Designing a minibinder against a bacterial SRPBCC family protein

This site on a bacterial SRPBCC family protein poses a problem of mixed chemistry. Its strands and loops expose hydrophobic side chains among acidic and basic ones, so a binder must cover the oily patches without burying charges that lack partners. All structures and outcomes here are computed, so each change in binding is a prediction rather than a measurement.

Target sequence: MINIIPLPVKPLNFLSNMEFFSYCSLTAPMELVRGFFNNSANLLKITPLSFLFKVEPEEELKEGMVIKLKFLAFTIMESLIRDVGPFGFTDIALKKPFFIRHWEHRHIFIPKGNSTVIEDHLTVESLLPNVLLRLFLRLMFIYRCRKLKELLT

Starting binder: MLEDDDLDDEEYEKFNAELDKKFGSGNFTEEERISYYRIRKFYLKKIEKNADDSDIAEHYERKLKRHDEYFFEYFRNQNDDR

Backbone model:
């Protein structure tokens, strides 16, 4: 008879799994918000330090499309666009920096009368400390919301 | 023409039956149905994934309920316009 005692100790995992949520309410109709996000070139208009980045291709979002994000001419991310529809879409990183192991960003557009609520749900697995990543993302989405209000209201 | 493996025919039919019961069958386009279904499925998966942490699961349940309220108002207003 062989007695096998299972080890109850889970392995230590230095890979951080983080979920981040951002909420932005715009006094803008749904059609205007959809039109803005449906053009990949507009991503840079709501990105801090946008002059350092390029998005390729610059065209209408389509199901299955792959968008490259370039920093100073280097492709740092390739994102697959999925679930394109009137109420949102998802981008999933196919290629990403080595310290990011998973990056999934769901965009949800919620029609509320003549206004639109934008929710951004981000799931990130990374080697970065969660505190620093949360701070960075919070600042990024505060800027994003402010720019969206300036551009669409 | 969607080639999307995350659409479950049984779940989608159940969702559409509930939607039609509440708002009638002619009030939304297929694109609207699929897009709203994906949002609900996203939140339901978050609730299921976090079932053993009640604080996180309740967070997503409240968000789903609020989403349904906004979409119900949106779809109801489109009925009034048609």
């Amino acid at each position: 008879m062989i007695n096998i005692i299972p080890l109850p100790v889970k392995p230590l995992n230095f890979l951080s799994n983080m979920e981040f949520f951002s909420y932005c309410s715009l006094t803008a109709p749904m059609e205007l918000v959809r039109g803005f996000f449906n053009n990949s070139a507009n991503l840079l208009k709501i990105t801090p330090l946008s002059f350092l980045f390029k998005v390729e291709p610059e065209e209408e979002l389509k199901e299955g499309m792959v968008i490259k994000l370039k920093f100073l001419a280097f492709t740092i991310m390739e994102s697959l666009i999925r679930d394109v529809g009137p109420f949102g879409f998802t981008d999933i990183a196919l290629k990403k920096p080595f310290f990011i192991r998973h990056w999934e960003h769901r965009h949800i557009f919620i029609p509320k009368g003549n206004s639109t609520v934008i929710e951004d749900h981000l799931t990130v697995e990374s080697l970065l400390p969660n505190v620093l990543l949360r701070l960075f993302l919070r600042l990024m989405f505060i800027y994003r919301c402010r720019k969206l209000k300036e551009l669409l209201t | 023409m969607l080639e999307d493996d995350d659409l479950d025919d049984e779940e989608y039919e159940k969702f559409n039956a509930e939607l039609d019961k509440k708002f009638g069958s002619g009030n939304f386009t297929e694109e609207e149905r699929i897009s709203y279904y994906r949002i609900r499925k996203f939140y339901l998966k978050k609730i299921e994934k976090n079932a053993d942490d009640s604080d996180i699961a309740e967070h997503y349940e409240r968000k789903l309920k609020r989403h349904d309220e906004y979409f119900f108002e949106y779809f109801r207003n489109q009925n009034d316009d048609r």

The 82-residue binder meets the target mainly through its second and third helices. Each mutant is made from the current lead, the best design so far, and compared with it. All substitutions are in the binder.

1. What do Arg38→Phe, Ile39→Trp and Lys46→Gln do to helix 2? Arg38 and Lys46 form salt bridges with target Asp83 and Glu19, while Ile39 rests against target Phe87 and Ile108. The mutant is predicted to bind far more weakly and has no reliable placement. Two lost charge pairs and added bulk could each contribute.

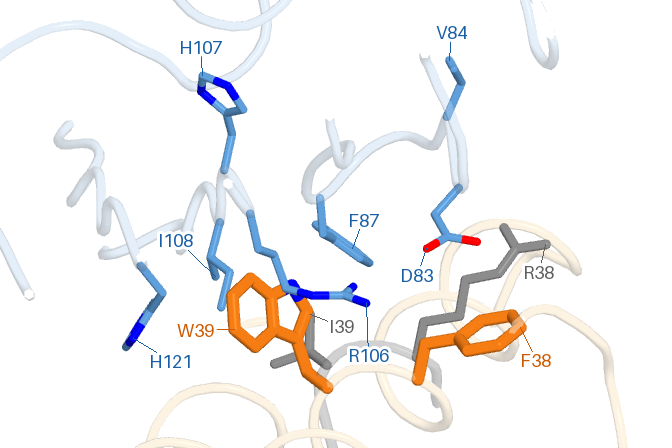
Ile39→Trp and Arg38→Phe are overlaid on the earlier pose near target Asp83, Phe87 and Ile108, with old side chains gray, new ones orange and target residues blue. These views use one predicted model apiece and draw its polar contacts as dashes; the description keeps to bonds found in a majority of the models.

2. How do Ile39→Thr, Tyr43→Leu and Tyr70→Lys fare? The original residues cover target Phe87, Ile108 and Ile110, and Tyr43 hydrogen-bonds to target Glu119 and His121. The calculation strongly disfavors this mutant. No convincing complex emerges, probably because hydrophobic cover and hydrogen bonds disappear together.

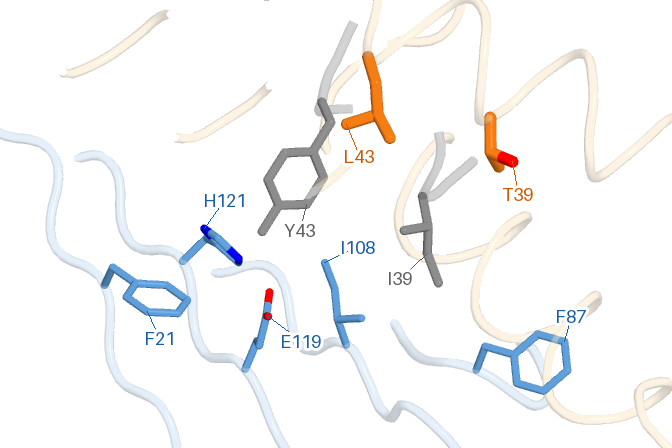
Tyr43→Leu and Ile39→Thr are overlaid on the earlier pose near target Ile108, Glu119 and His121.

3. What follows from Glu3→Ser, Glu31→Ala and Lys63→Arg? Glu3 has no steady partner, Glu31 touches target Pro86, and Lys63 in helix 3 lies against target Phe21 while pairing with Glu119. The mutant outperforms the start in silico and becomes the current lead. Ala31 and Arg63 preserve those contacts, binder His59 gains target Phe21, and binder Tyr60 replaces Tyr43 against target His121. Arginine's broad, flat charged group may suit a ring beside a carboxylate, though its effect is not isolated.

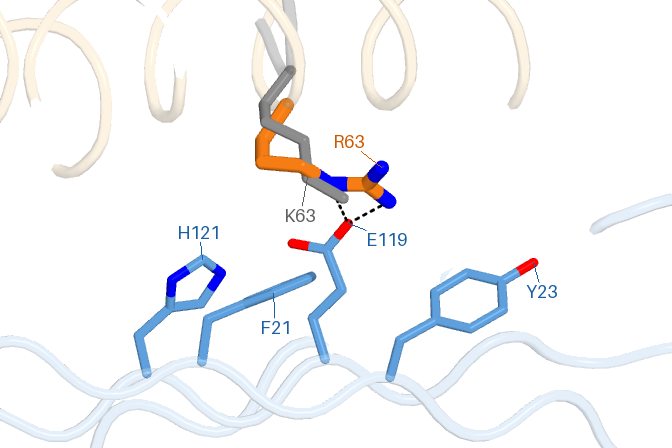
Lys63→Arg is shown with target Phe21, Tyr23, Glu119 and His121.

4. What happens with Ser35→Gly, Arg38→Tyr and Phe42→Ala? Ser35 hydrogen-bonds to the backbone of target Phe87, Arg38 pairs with target Asp83, and Phe42 covers target Arg106, Ile108 and His121. This is a much poorer predicted binder, with no dependable pose. Helix 2 plausibly loses three footholds at once.

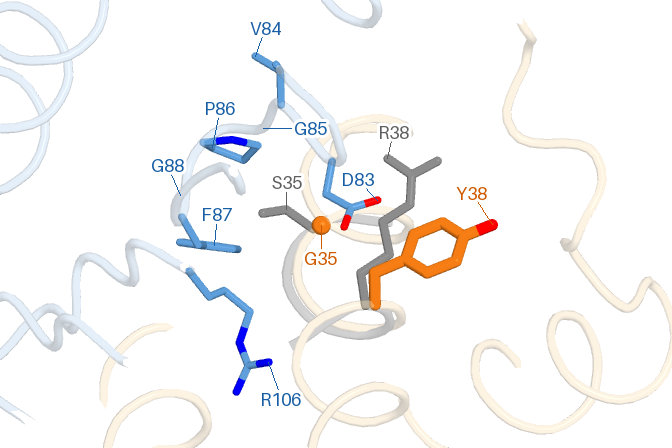
Ser35→Gly and Arg38→Tyr appear beside target Asp83, Pro86 and Phe87.

5. How does the design respond to Tyr36→Glu, Phe42→Ile and Arg63→Gln? Tyr36 touches target Phe87, Phe42 sits over target Ile108 and its neighbors, and Arg63 pairs with target Glu119. The mutant greatly underperforms in silico, and its placement is uncertain. Likely costs include a new charge beside a hydrophobic ring and a missing salt bridge.

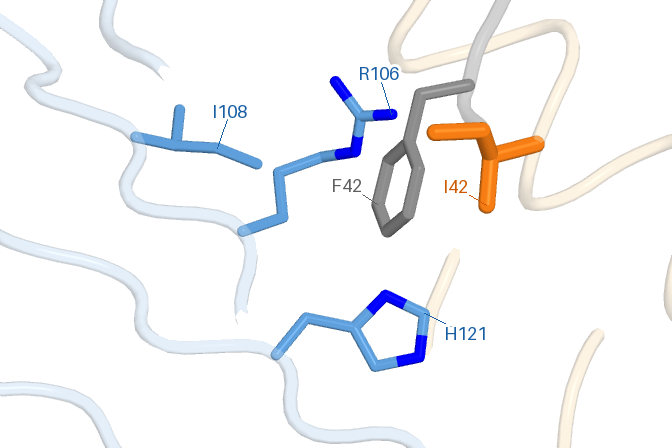
Phe42→Ile is shown with target Arg106, Ile108 and His121.

6. What comes of Phe42→His, Lys45→Arg and Tyr70→Ala? Phe42 contacts target Arg106, Ile108 and His121, Lys45 has no steady partner, and Tyr70 contacts target Ile110 and Lys112. The mutant is predicted to bind more tightly and becomes the current lead. His42 gives up Ile108 but hydrogen-bonds to His121, which binder Tyr43 touches again. Ala70 keeps only Lys112, and Arg45 stays free. A polar ring may suit position 42's polar neighbors, although the gain belongs to the three substitutions as a set.

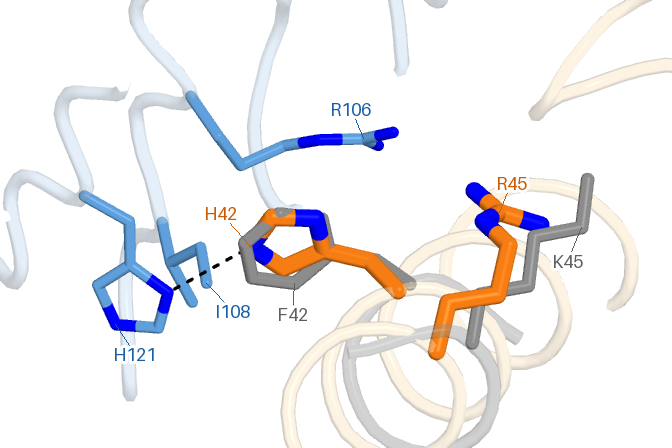
Phe42→His and Lys45→Arg appear with target Arg106, Ile108 and His121.

7. What is the effect of Glu11→Ala, Ser54→Pro and Ile56→Asn? Glu11 and Ser54 lack steady contacts, and Ile56 only grazes target Glu19. The calculation disfavors the mutant. None of the new residues engages the target, and binder Tyr43 trades target Ile108 and His121 for Phe21. The effect seems indirect, perhaps through proline altering helix 3.

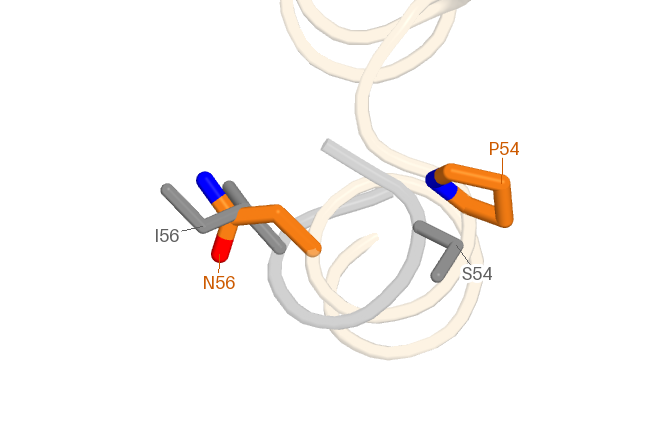
Ile56→Asn and Ser54→Pro are shown with the old binder overlaid on the new pose and no target residue close enough to draw.

8. How do Arg38→Gly, Ile56→Asn and His59→Phe compare? On the target, Arg38 pairs with Asp83, Ile56 brushes Glu19, and His59 meets Phe21. The mutant is a poorer predicted binder. Phe59 retains Phe21 and the Gly38 backbone hydrogen-bonds to target Arg106, which may not make up for the lost salt bridge and a more flexible helix.

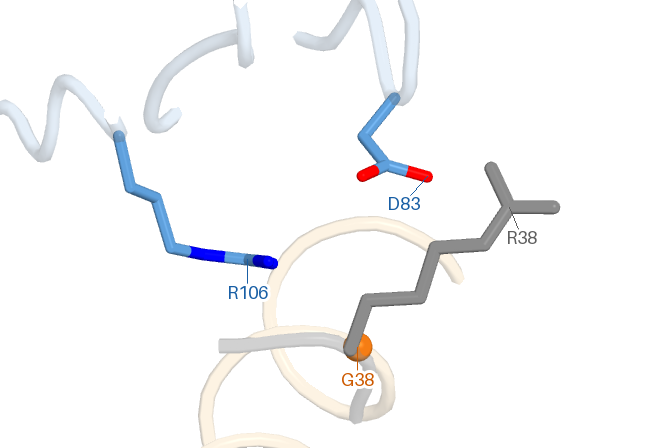
Arg38→Gly is shown with target Asp83 and Arg106.

9. What do Ala31→Tyr, Ser35→Phe and Ile39→Tyr bring? The existing residues line the target loop from Gly85 to Phe87, with Ile39 also reaching target Ile108. Predicted binding is far weaker, and no trustworthy pose is found. Three added rings probably crowd a closely fitted surface.

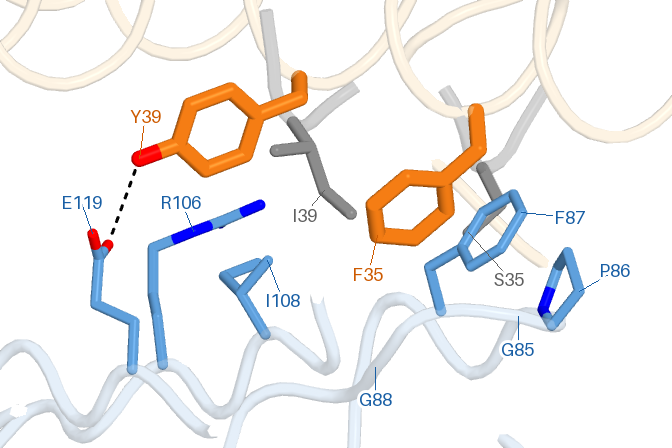
Ser35→Phe and Ile39→Tyr appear beside target Pro86, Phe87 and Ile108.

10. Where do Ser3→Gly, His42→Met and Phe71→Lys take the design? Ser3 skims target Arg82, His42 hydrogen-bonds to target His121, and Phe71 spans target Phe87, Ile110 and Pro111. The mutant underperforms in silico by a wide margin. The binder shifts, with Met42 touching only target Arg106 and Lys71 only Phe87. Placing a charge on this hydrophobic patch is a likely cost, as is losing the hydrogen bond.

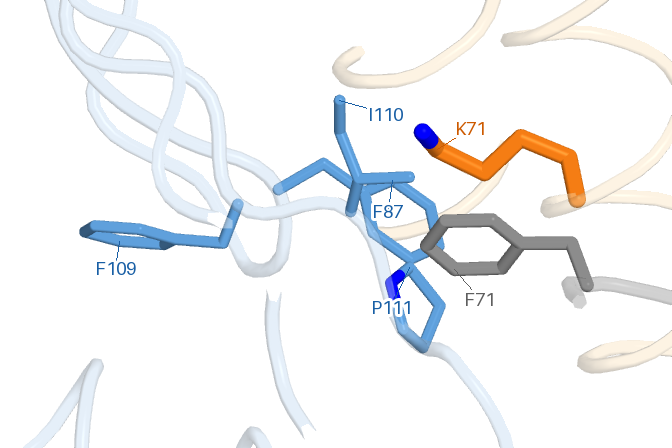
Phe71→Lys is shown with target Phe87, Ile110 and Pro111.

11. What results from Ser35→Val, Arg45→Phe and Lys49→Arg? Ser35 nestles against the target's Phe87 loop, Arg45 has no steady partner, and Lys49 pairs with target Glu19. The mutant is strongly disfavored by the calculation and cannot be placed reliably. Valine lacks serine's hydroxyl and branches near the backbone, so it may fit the loop poorly.

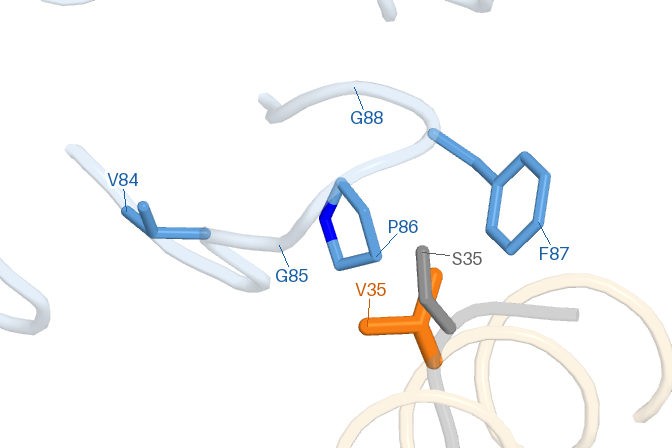
Ser35→Val appears beside target Gly85, Pro86 and Phe87.

12. How do Glu32→Arg, Ser35→Asn and Ala51→Lys perform? Glu32 and Ser35 both lie against target Pro86 and Phe87, whereas Ala51, in a loop, makes no lasting contact. The result is a much poorer predicted binder without a settled pose. Asparagine may be too large here despite being polar, though the charge reversal at 32 could also matter.

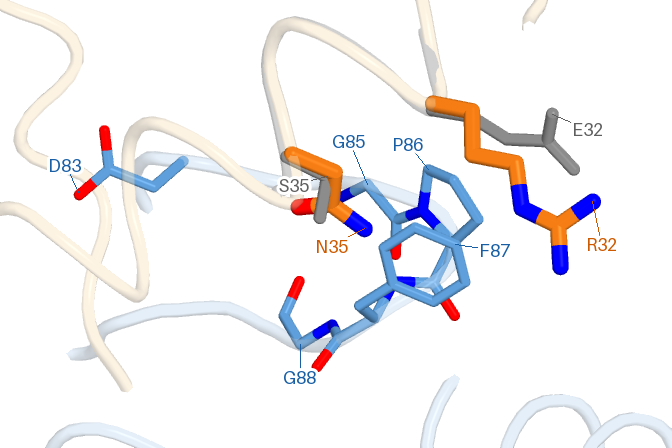
Ser35→Asn and Glu32→Arg are overlaid on the earlier pose near target Pro86 and Phe87.

13. What changes with Glu32→Asp, Asn50→Asp and Arg63→Phe? On the target, Glu32 touches Pro86 and Phe87, Asn50 grazes Glu19, and Arg63 engages Phe21 and Glu119. The mutant is predicted to bind more weakly. Asp32 loses Pro86, and Phe63 lies against target Ile108, Glu119 and His121. Glu119 loses both its salt bridge and its hydrogen bond from binder Tyr43, suggesting a penalty for covering an acid while removing its partners.

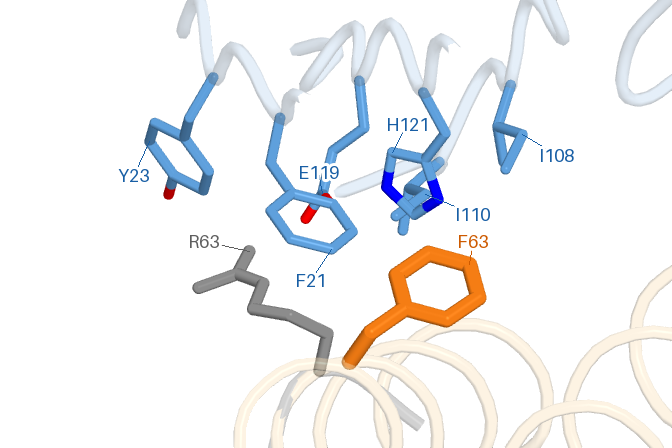
Arg63→Phe is shown with target Phe21, Ile108, Glu119 and His121.

14. What do Asp5→Trp, Lys49→Thr and Phe71→Trp produce? Asp5 and Lys49 pair with target Arg82 and Glu19, and Phe71 covers target Phe87, Ile110 and Pro111. The mutant underperforms in silico. Both salt bridges vanish and Trp71 keeps only Phe87, so lost charge pairing and a less fitting ring may share responsibility.

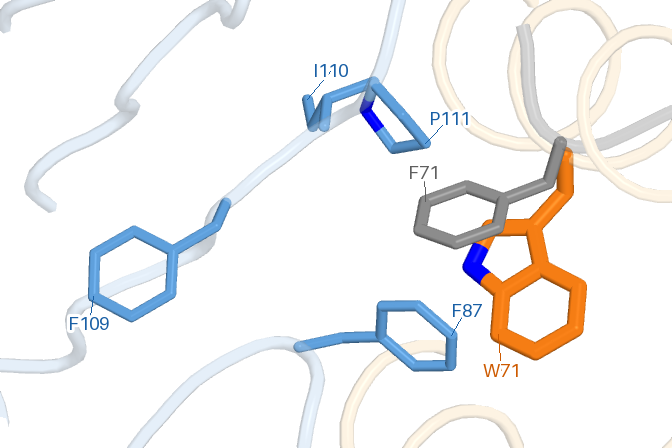
Phe71→Trp appears with target Phe87, Ile110 and Pro111.

15. How does the combination Glu32→Ser, Tyr36→Ile and Ala70→Tyr behave? Glu32 and Tyr36 rest on the target's Phe87 loop, and Ala70 touches target Lys112. The calculation heavily disfavors it. Tyr70 regains target Ile110 and Ile36 keeps Phe87, but Ser32 hardly reaches the loop and binder Ser35 loses target Pro86. A looser hold on that loop is a plausible cause.

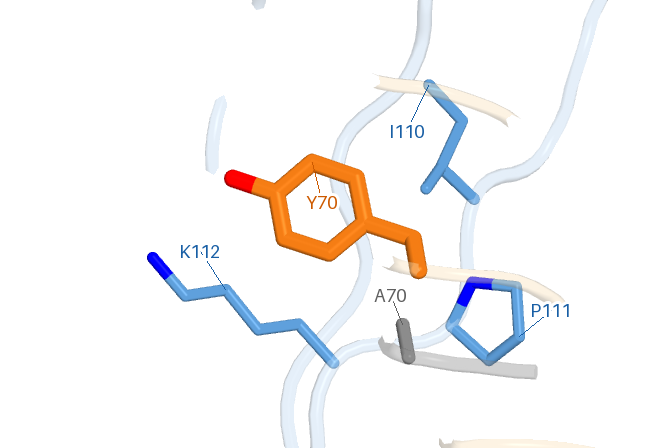
Ala70→Tyr is shown with target Ile110, Pro111 and Lys112.

16. What follows Asp5→Glu, Glu32→Gln and Ala70→Leu? On the target, Asp5 pairs with Arg82, Glu32 contacts Pro86 and Phe87, and Ala70 meets Lys112. Predicted binding is about the same, and the current lead stays. Glu5 loses its partner, Gln32 keeps both contacts, and Leu70 adds target Ile110. Length may matter more than negative charge at 32, although gains and losses could be cancelling.

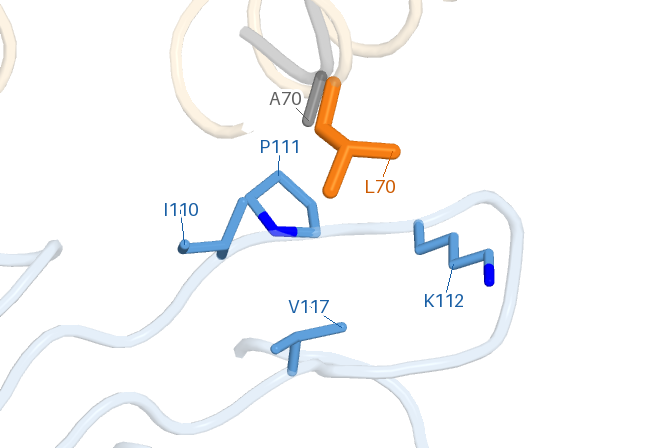
Ala70→Leu appears with target Ile110, Lys112 and Val117.

17. What happens with Ile39→Trp, Tyr60→Phe and Phe75→Tyr? Ile39 contacts target Phe87 and Ile108, Tyr60 hydrogen-bonds to target Glu19, and Phe75 also touches Phe87. The mutant is predicted to bind much more weakly. Tyr75 retains Phe87, but Trp39 merely brushes it. Phe60 meets Glu19 without a hydrogen bond, and binder Lys49 loses its salt bridge there. Poor fit at 39 and a less satisfied acid probably both count.

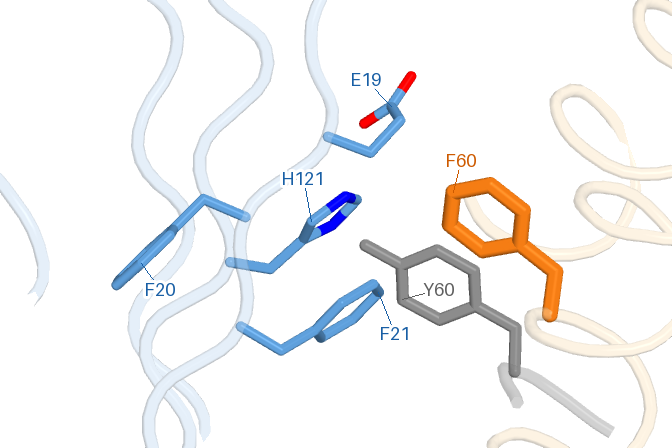
Tyr60→Phe is shown with target Glu19, Phe21 and His121.

18. How do Ser3→Glu, Glu32→Asp and Ser35→Gly fare? Ser3 lightly touches target Arg82, while Glu32 and Ser35 hold the target's Phe87 loop. The mutant greatly underperforms in silico. Asp32 loses target Pro86, Gly35 loses the hydrogen bond, and binder Tyr36 and Arg38 lose their Phe87 contact and Asp83 salt bridge. Shortening these side chains seems to loosen this whole stretch of helix 2.

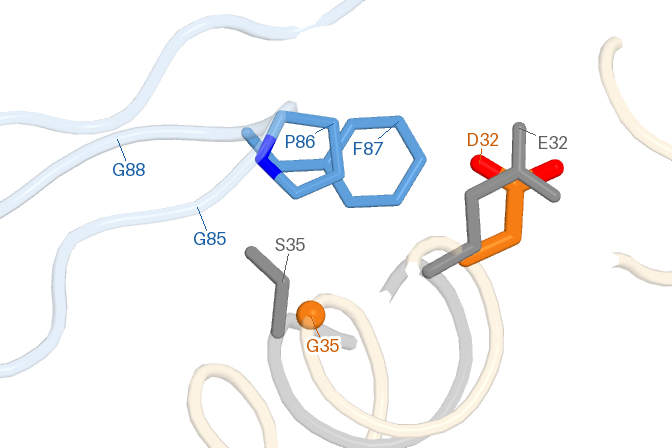
Ser35→Gly and Glu32→Asp appear beside target Gly85, Pro86 and Phe87.

The best design overall is mutant 6, a far better predicted binder than the start, with a confidently modelled interface. It carries Glu3→Ser, Glu31→Ala, Phe42→His, Lys45→Arg, Lys63→Arg and Tyr70→Ala.

Final binder: MLSDDDLDDEEYEKFNAELDKKFGSGNFTEAERISYYRIRKHYLRKIEKNADDSDIAEHYERRLKRHDEAFFEYFRNQNDDR

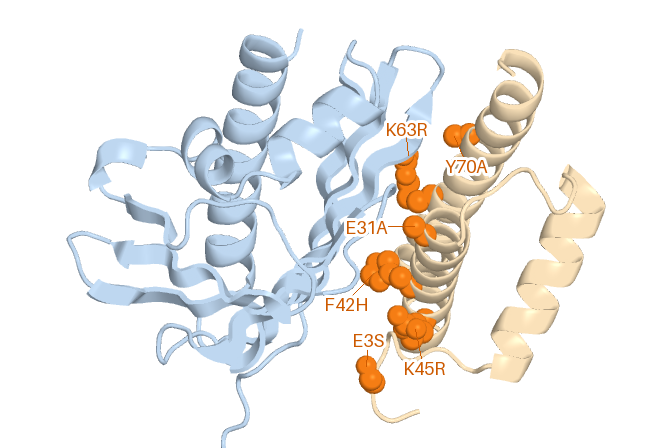
The final complex shows the target in pale blue, the binder in pale orange and the side chains that differ from the start as orange spheres.

Because substitutions come in threes, the target's preferences at single positions are inferences. Against the target's Phe87 loop, the predictions favor a small hydrogen-bonding serine at binder position 35 and the reach of glutamate or glutamine at 32. Over target Phe87, Ile108 and Ile110, they favor fitted hydrophobic cover from binder Tyr36, Ile39 and Phe71. Position 70 appears to accept alanine or leucine.

Around that patch, the predictions favor polar partners: binder Arg38 for target Asp83, His42 for target His121, Tyr43 and Arg63 for target Glu119, and Lys46, Lys49 and Tyr60 for target Glu19. They disfavor designs that replace Ser35, put large rings at 39, place lysine or tryptophan at 71, or strip the target's acids of their partners.